# Shaping a nanobody against a bacterial monooxygenase

The surface this nanobody covers is a patchwork of helix, strand and loop on an antibiotic biosynthesis monooxygenase from a Solirubrobacterales bacterium. Every structure and binding change described here is a model's prediction, not an experimental observation.

Target: MTITVCVDMEFKPEEIDDVVAGLAAMLPDTRAFDGCLSVHTVQRADDPAHVRLIERWESRAAQERYAAWRAQSPNGLADAFVTPPAFTYFDELPDV

Starting nanobody: QVQLQESGGGLVQAGGSLRLSCAASGRDLPLVNYGWFRQAPGKEREFVTAINLVFGFTNYADSVKGRFTISRDNAKNTAYLQMNSLKPEDTAVYYCAGSSQLVNSDSGEYDYWGQGTQVTVSS

Here is the predicted structure of the unmutated complex.
Amino acid sequence: MTITVCVDMEFKPEEIDDVVAGLAAMLPDTRAFDGCLSVHTVQRADDPAHVRLIERWESRAAQERYAAWRAQSPNGLADAFVTPPAFTYFDELPDV
Amino acid sequence: QVQLQESGGGLVQAGGSLRLSCAASGRDLPLVNYGWFRQAPGKEREFVTAINLVFGFTNYADSVKGRFTISRDNAKNTAYLQMNSLKPEDTAVYYCAGSSQLVNSDSGEYDYWGQGTQVTVSS
């Protein structure tokens, strides 16, 4: 079942340009991973240090395989976070 | 399917240290989140600490920050909780939790739970 994952990340304001550059470097591999349908990256208009990833995956299992793959090579963003990243999962509503 | 087994609990005097281990086994490894929770008698289970292995972020409850440290040995599929400067208030059953999915610190999101290990801190 197709799912959407929203990843909400709040970064130190002074780190945001480096974070955006790092995401631009890493997300092509995410988009290419088997079962990834799309990744959209947005910033809050009222808080540019808040970045949201909106990821669509063919299944929960596909997203879990991707996460396991990433867990083997940590991405180095840990020091830029102000708060823990937050994950919200959505099932897609057909015909809406 | 993953099984989690805690070890390293016991009786310790206040001011002492303990190191808990959580060994993961089964299918669907590696896990991408590990957490430690605790429950004292008559109280709700509470969050202690968690590590996110994709982002490398560690998170600690205020009551343990500076005293407890979570870590992981990737090759062994094992998470650790180093507990220093223990207080009688730390007395609880400690549970390891894990997930194959990226999850928040909230206890309702973890897929797998250990049986728990008792930690008792005497004054």

Residues are numbered sequentially along each chain, not by an antibody scheme. Each mutant is made from, and compared with, the best design so far, called the parent sequence.

## 1. P30V + S100I

Carrying P30V + S100I, the complex is predicted to be about as stable as with the parent sequence. In CDR1, Val30 rests on target Ala68 just as proline does. In CDR3, Ile100 lies against target Glu64, which serine only grazes, but offers its charge no partner.

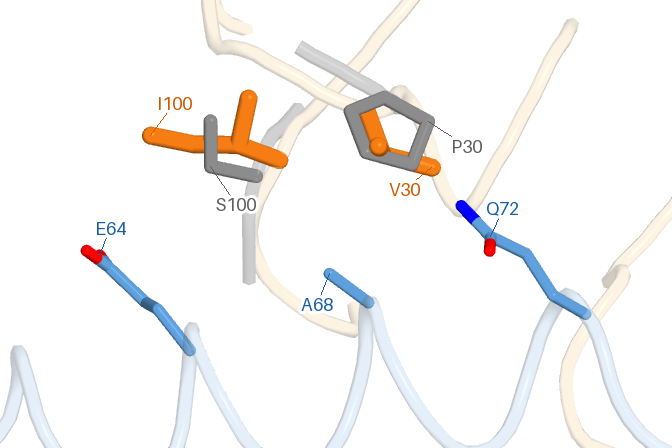
P30V + S100I near target Glu64, Ala68 and Gln72, with old side chains gray, new ones orange and target residues blue. Each close-up shows one of several predicted models, with close polar atoms joined by dashes; some don't hold up in repeat predictions, and the text doesn't count them.

## 2. P30L + Q101Y

For the P30L + Q101Y mutant, predicted binding is essentially unchanged. Leu30 keeps the contact with target Ala68. In CDR3, Tyr101 meets target Arg60, Glu64 and Tyr89 as glutamine does, but without the hydrogen bond to Arg60, suggesting that this bond is dispensable.

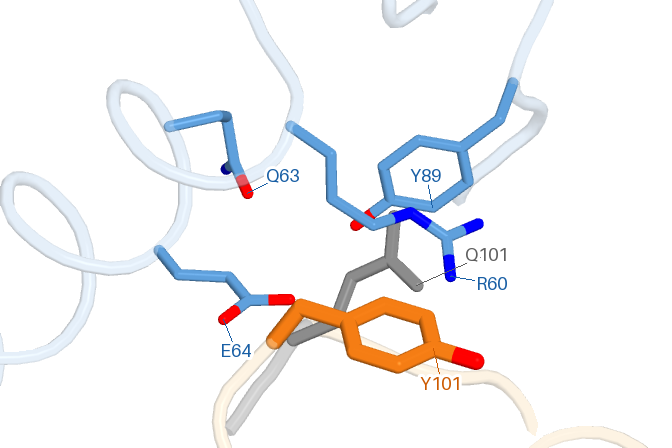
Q101Y with target Arg60, Gln63, Glu64 and Tyr89.

## 3. F55W

F55W yields a binder likely on par with the parent sequence. Phe55 in CDR2 touches target Phe81, Pro85 and Phe87. The larger indole also reaches Val7, Met9, Leu23, Met26, Leu53 and Leu77. This hydrophobic pocket accommodates tryptophan, yet the added contact brings no clear gain.

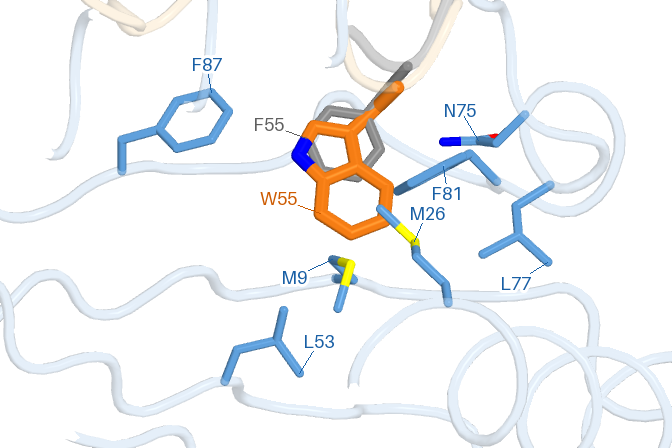
F55W among target Met9, Met26, Leu53, Leu77, Phe81 and Phe87.

## 4. V54I + L102F

Together, V54I + L102F sharply decrease predicted affinity, and the model finds no reliable binding pose. In the parent sequence, binder Val54 lies against target Ala67, Arg70 and Ala71, and binder Leu102 against Ala67 and Phe87. Both replacements are larger, so either may crowd the helix.

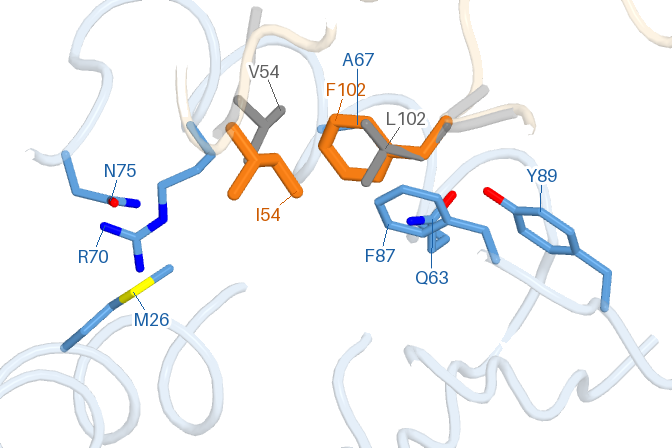
V54I + L102F near target Ala67, Arg70, Phe87 and Tyr89.

## 5. S100V

S100V leaves predicted affinity about where it is. Like serine, Val100 scarcely reaches target Glu64, so a small hydrophobic group seems to have little to do here.

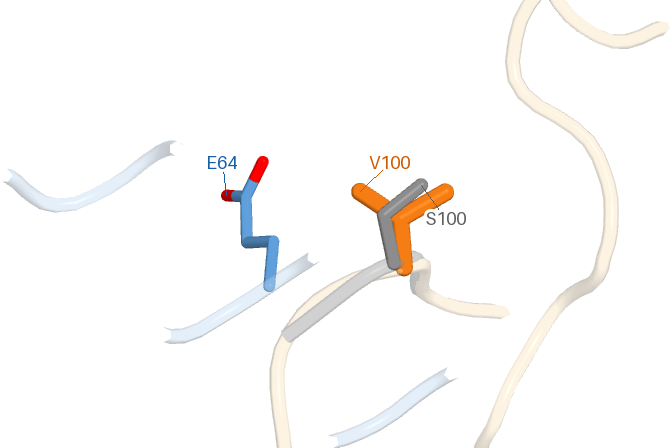
S100V beside target Glu64.

## 6. F57E

With F57E, the complex appears far less stable in the model, and its pose becomes uncertain. Phe57 in CDR2 covers target Phe81, Thr83, Pro84 and Pro85. Replacing the ring with a carboxylate probably forfeits that packing and puts a charge against a largely nonpolar loop.

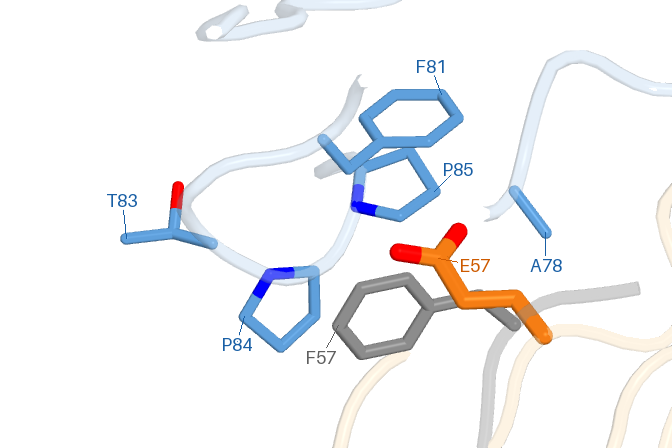
F57E laid onto the parent sequence's pose, beside target Phe81, Thr83, Pro84 and Pro85.

## 7. G56F + N104W + D111Y

The G56F + N104W + D111Y mutant is predicted to bind far worse, with no dependable pose. In the parent sequence, binder Gly56 brushes target Ala78, binder Asn104 hydrogen-bonds to the backbone of target Phe87, and binder Asp111 sits near the like-charged target Glu64. Three new aromatics could obstruct docking, but their effects cannot be separated.

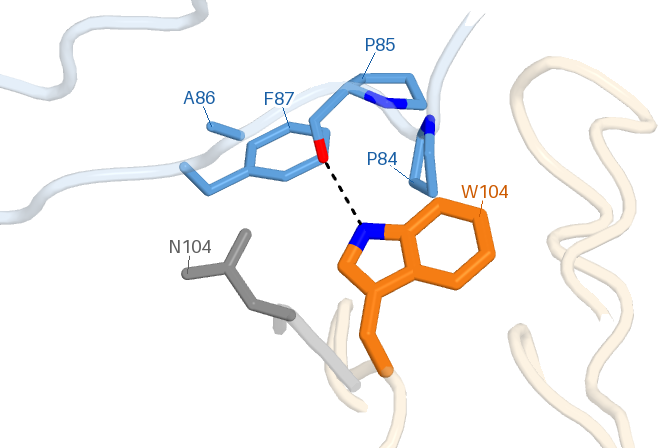
N104W beside target Pro84, Pro85, Ala86 and Phe87.

## 8. S100V + Q101Y

S100V + Q101Y likely gives a binder comparable to the parent sequence. Val100 now leans on target Glu64, while Tyr101 retains Tyr89 and gives up glutamine's contacts with Arg60 and Glu64. Both binder positions appear forgiving.

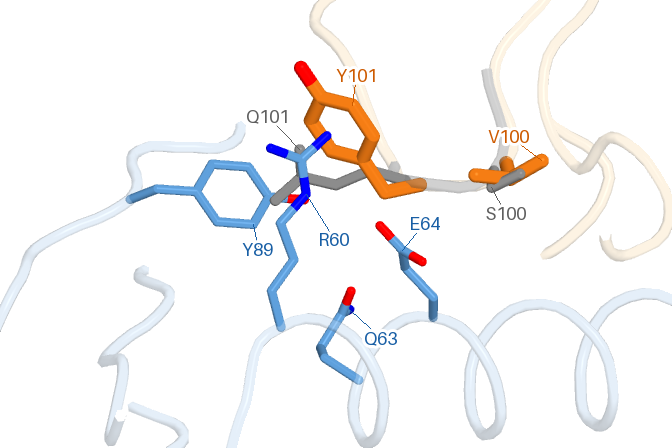
S100V + Q101Y with target Arg60, Gln63, Glu64 and Tyr89.

## 9. N52F + Q101W

The pair N52F + Q101W decreases predicted affinity. Asn52 in CDR2 hardly meets target Phe87, whereas phenylalanine contacts both it and Pro85. Trp101 keeps glutamine's neighbors but loses the hydrogen bond to target Arg60. Tyrosine loses that bond without evident cost, so added bulk at either position is a likelier cause.

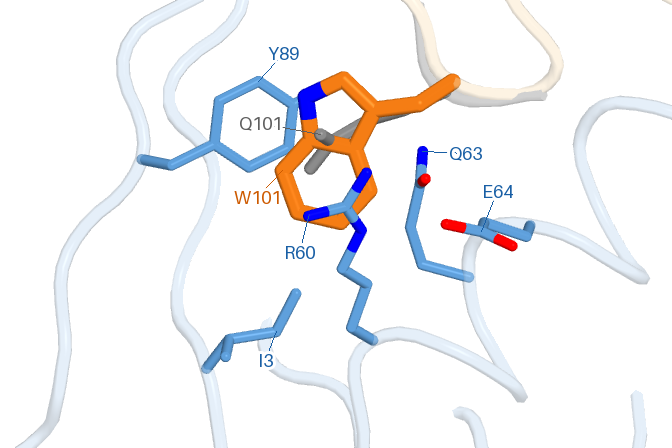
Q101W with target Ile3, Arg60, Gln63, Glu64 and Tyr89.

## 10. F57H

F57H improves predicted affinity, and this mutant becomes the parent sequence. His57 keeps phenylalanine's contacts with target Phe81, Pro84 and Pro85, dropping Thr83. Unlike glutamate, histidine preserves a flat ring to lay against the prolines, although the contacts do not explain its advantage over phenylalanine.

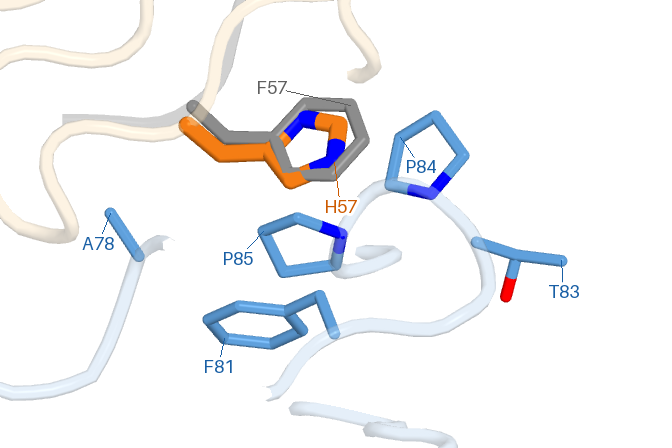
F57H beside target Phe81, Thr83, Pro84 and Pro85.

## 11. F55W + S100R + Q101R

Carrying F55W + S100R + Q101R, the modelled complex is about as stable as with the parent sequence. Trp55 reaches target Leu23, Met26 and Leu53 but loses Val7, Pro85 and a backbone hydrogen bond with Ala78. Arg100 forms a salt bridge with target Glu64, while Arg101 trades a hydrogen bond to target Arg60 for a like-charge encounter. Gains and losses may cancel.

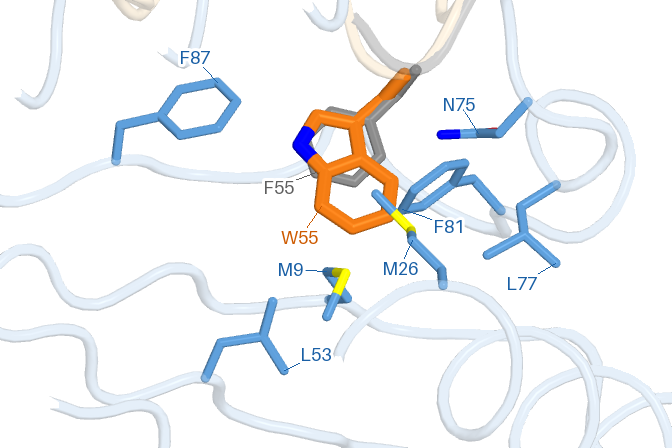
F55W among target Met9, Met26, Leu53, Leu77, Phe81 and Phe87.

## 12. V54E + S100A

For V54E + S100A, computed binding is far worse. Glu54 keeps target Arg70 and gains a backbone hydrogen bond to Asn75, but loses Ala67 and Ala71 and approaches the target's negatively charged Glu55. Ala100, like serine, only skims target Glu64, making the new charge the likelier cause.

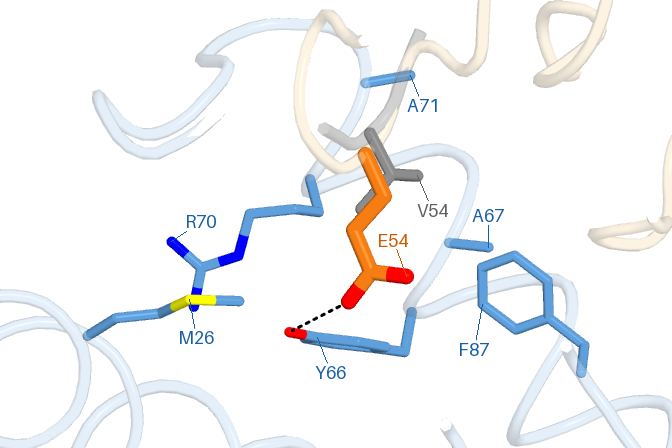
V54E near target Met26, Tyr66, Ala67, Arg70 and Ala71.

## 13. L102H

L102H likely makes a much poorer binder than the parent sequence. His102 still touches target Phe87 but loses leucine's contact with Ala67 and its backbone hydrogen bond to Tyr89. Binder Val32 also lets go of target Ala68 and Ala71, suggesting that the polar ring shifts the nanobody's seating.

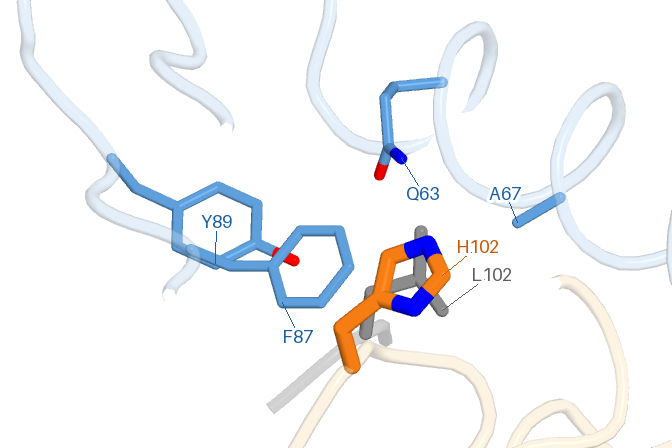
L102H with target Gln63, Ala67, Phe87 and Tyr89.

## 14. P30D + L102I + N104Y

Combined, P30D + L102I + N104Y greatly decrease predicted affinity, leaving no trustworthy pose. The changes introduce a charge where the binder meets target Ala68 and alter both CDR3 residues that hydrogen-bond to the strand at target Phe87 and Tyr89. Disturbing that attachment is plausible, but no change is isolated.

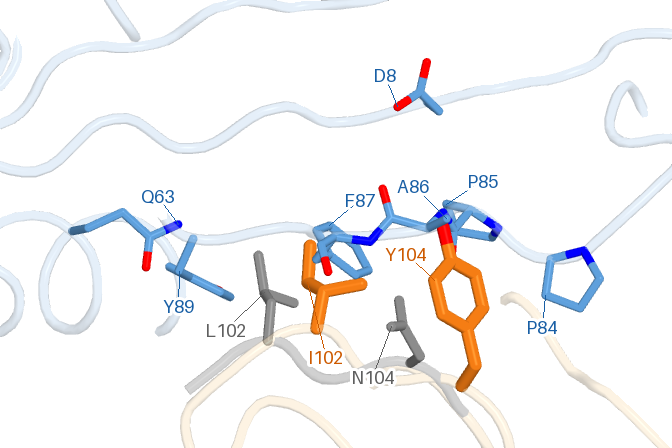
L102I + N104Y laid onto the parent sequence's pose, near target Pro85, Ala86, Phe87 and Tyr89.

## 15. F55W + S100R + L102A

F55W + S100R + L102A improves predicted affinity, and all three changes enter the parent sequence. Trp55 extends to target Leu23, Met26 and Leu53, and Arg100 pairs with Glu64. Ala102 gives up target Ala67 but keeps Phe87 and the backbone hydrogen bond to Tyr89. Binder Asp111 gains a salt bridge to target Arg60, and binder Gln101 a hydrogen bond to Gln63.

Mutant 11 shares the first two changes without a gain, so shrinking residue 102, keeping Gln101, or both may help CDR3 settle.

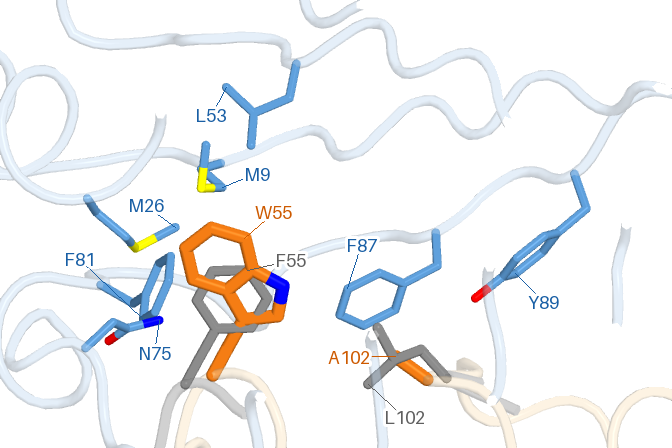
F55W + L102A with target Met9, Met26, Leu53, Phe81, Phe87 and Tyr89.

## 16. N52I

With N52I, the complex is predicted to be far less stable. Ile52 keeps asparagine's contact with target Phe87 and adds Pro85, but binder Trp55 loses target Val7 and binder Asn104 no longer rests on Phe87. As may be true of phenylalanine here, a bulkier hydrophobic group seems to unsettle its neighbors.

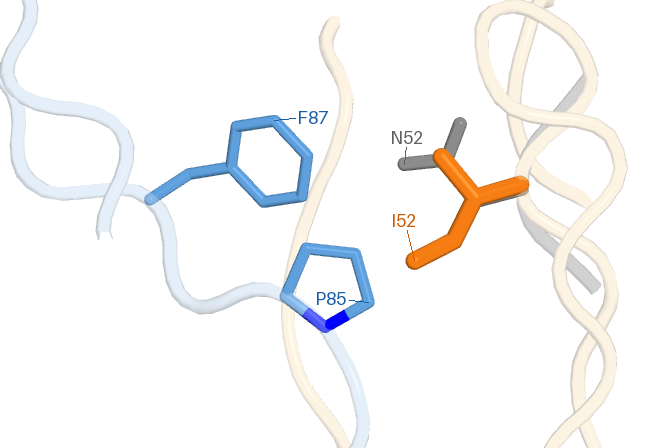
N52I beside target Pro85 and Phe87.

## 17. N33Q + Q101R

The N33Q + Q101R mutant is predicted to bind better, and both changes are kept. Residue 33 in CDR1 makes no lasting target contact in either form. Arg101 lies against target Arg60 and Tyr89, but loses Glu64 and the hydrogen bonds to Arg60 and Gln63, and brings two positive charges together. These contacts do not explain the gain, and neither change is tested alone.

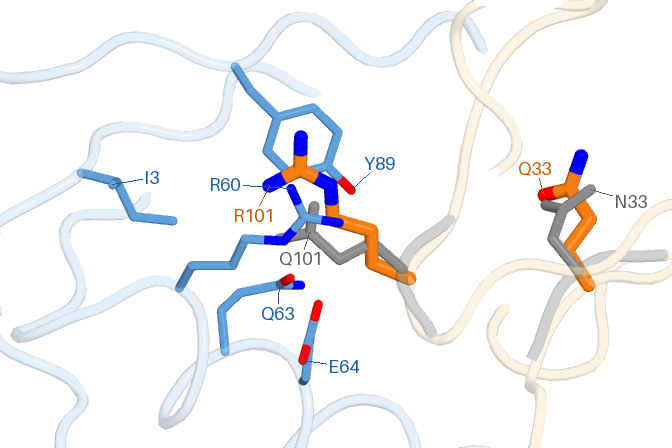
N33Q + Q101R, with target Ile3, Arg60, Gln63, Glu64 and Tyr89.

## What the target wants from a binder

The best design carries N33Q + F55W + F57H + S100R + Q101R + L102A. It is predicted to bind far better than the starting nanobody, through a confidently modelled interface.

Final nanobody: QVQLQESGGGLVQAGGSLRLSCAASGRDLPLVQYGWFRQAPGKEREFVTAINLVWGHTNYADSVKGRFTISRDNAKNTAYLQMNSLKPEDTAVYYCAGSRRAVNSDSGEYDYWGQGTQVTVSS

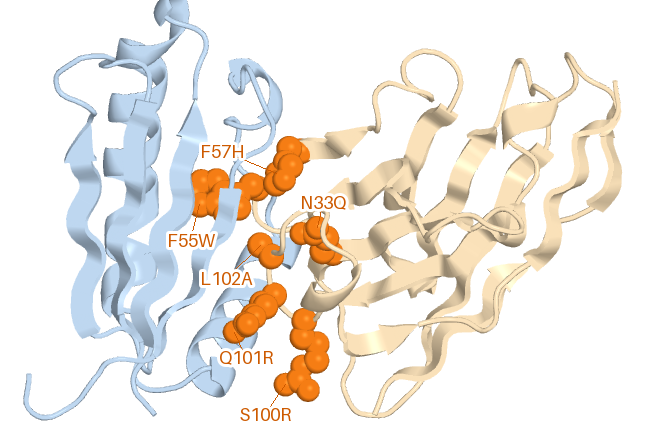
The final complex, with the target pale blue, the binder pale orange and side chains that differ from the start as orange spheres.

The predictions favor a large aromatic at binder position 55, in the pocket lined by target Val7, Met9, Met26, Leu53, Leu77, Phe81 and Phe87. Phenylalanine and tryptophan both serve. Position 57 favors a ring against target Pro84 and Pro85, preferably histidine, while compact nonpolar Val32 and Val54 suit the helix around target Ala67.

In CDR3, the predictions favor alanine or leucine at 102 and asparagine at 104, preserving hydrogen bonds to target Tyr89 and Phe87. Binder Arg100 and Asp111 complement target Glu64 and Arg60, though neither salt bridge is shown to help by itself. Positions 30, 100 and 101 accept several side chains.

The clearest changes to avoid are isoleucine at 52, glutamate at 57 and histidine at 102. Glutamate at 54 and aromatics at 104 also look unfavorable, though only in combinations. Extra contacts alone are a poor guide to predicted affinity on this surface.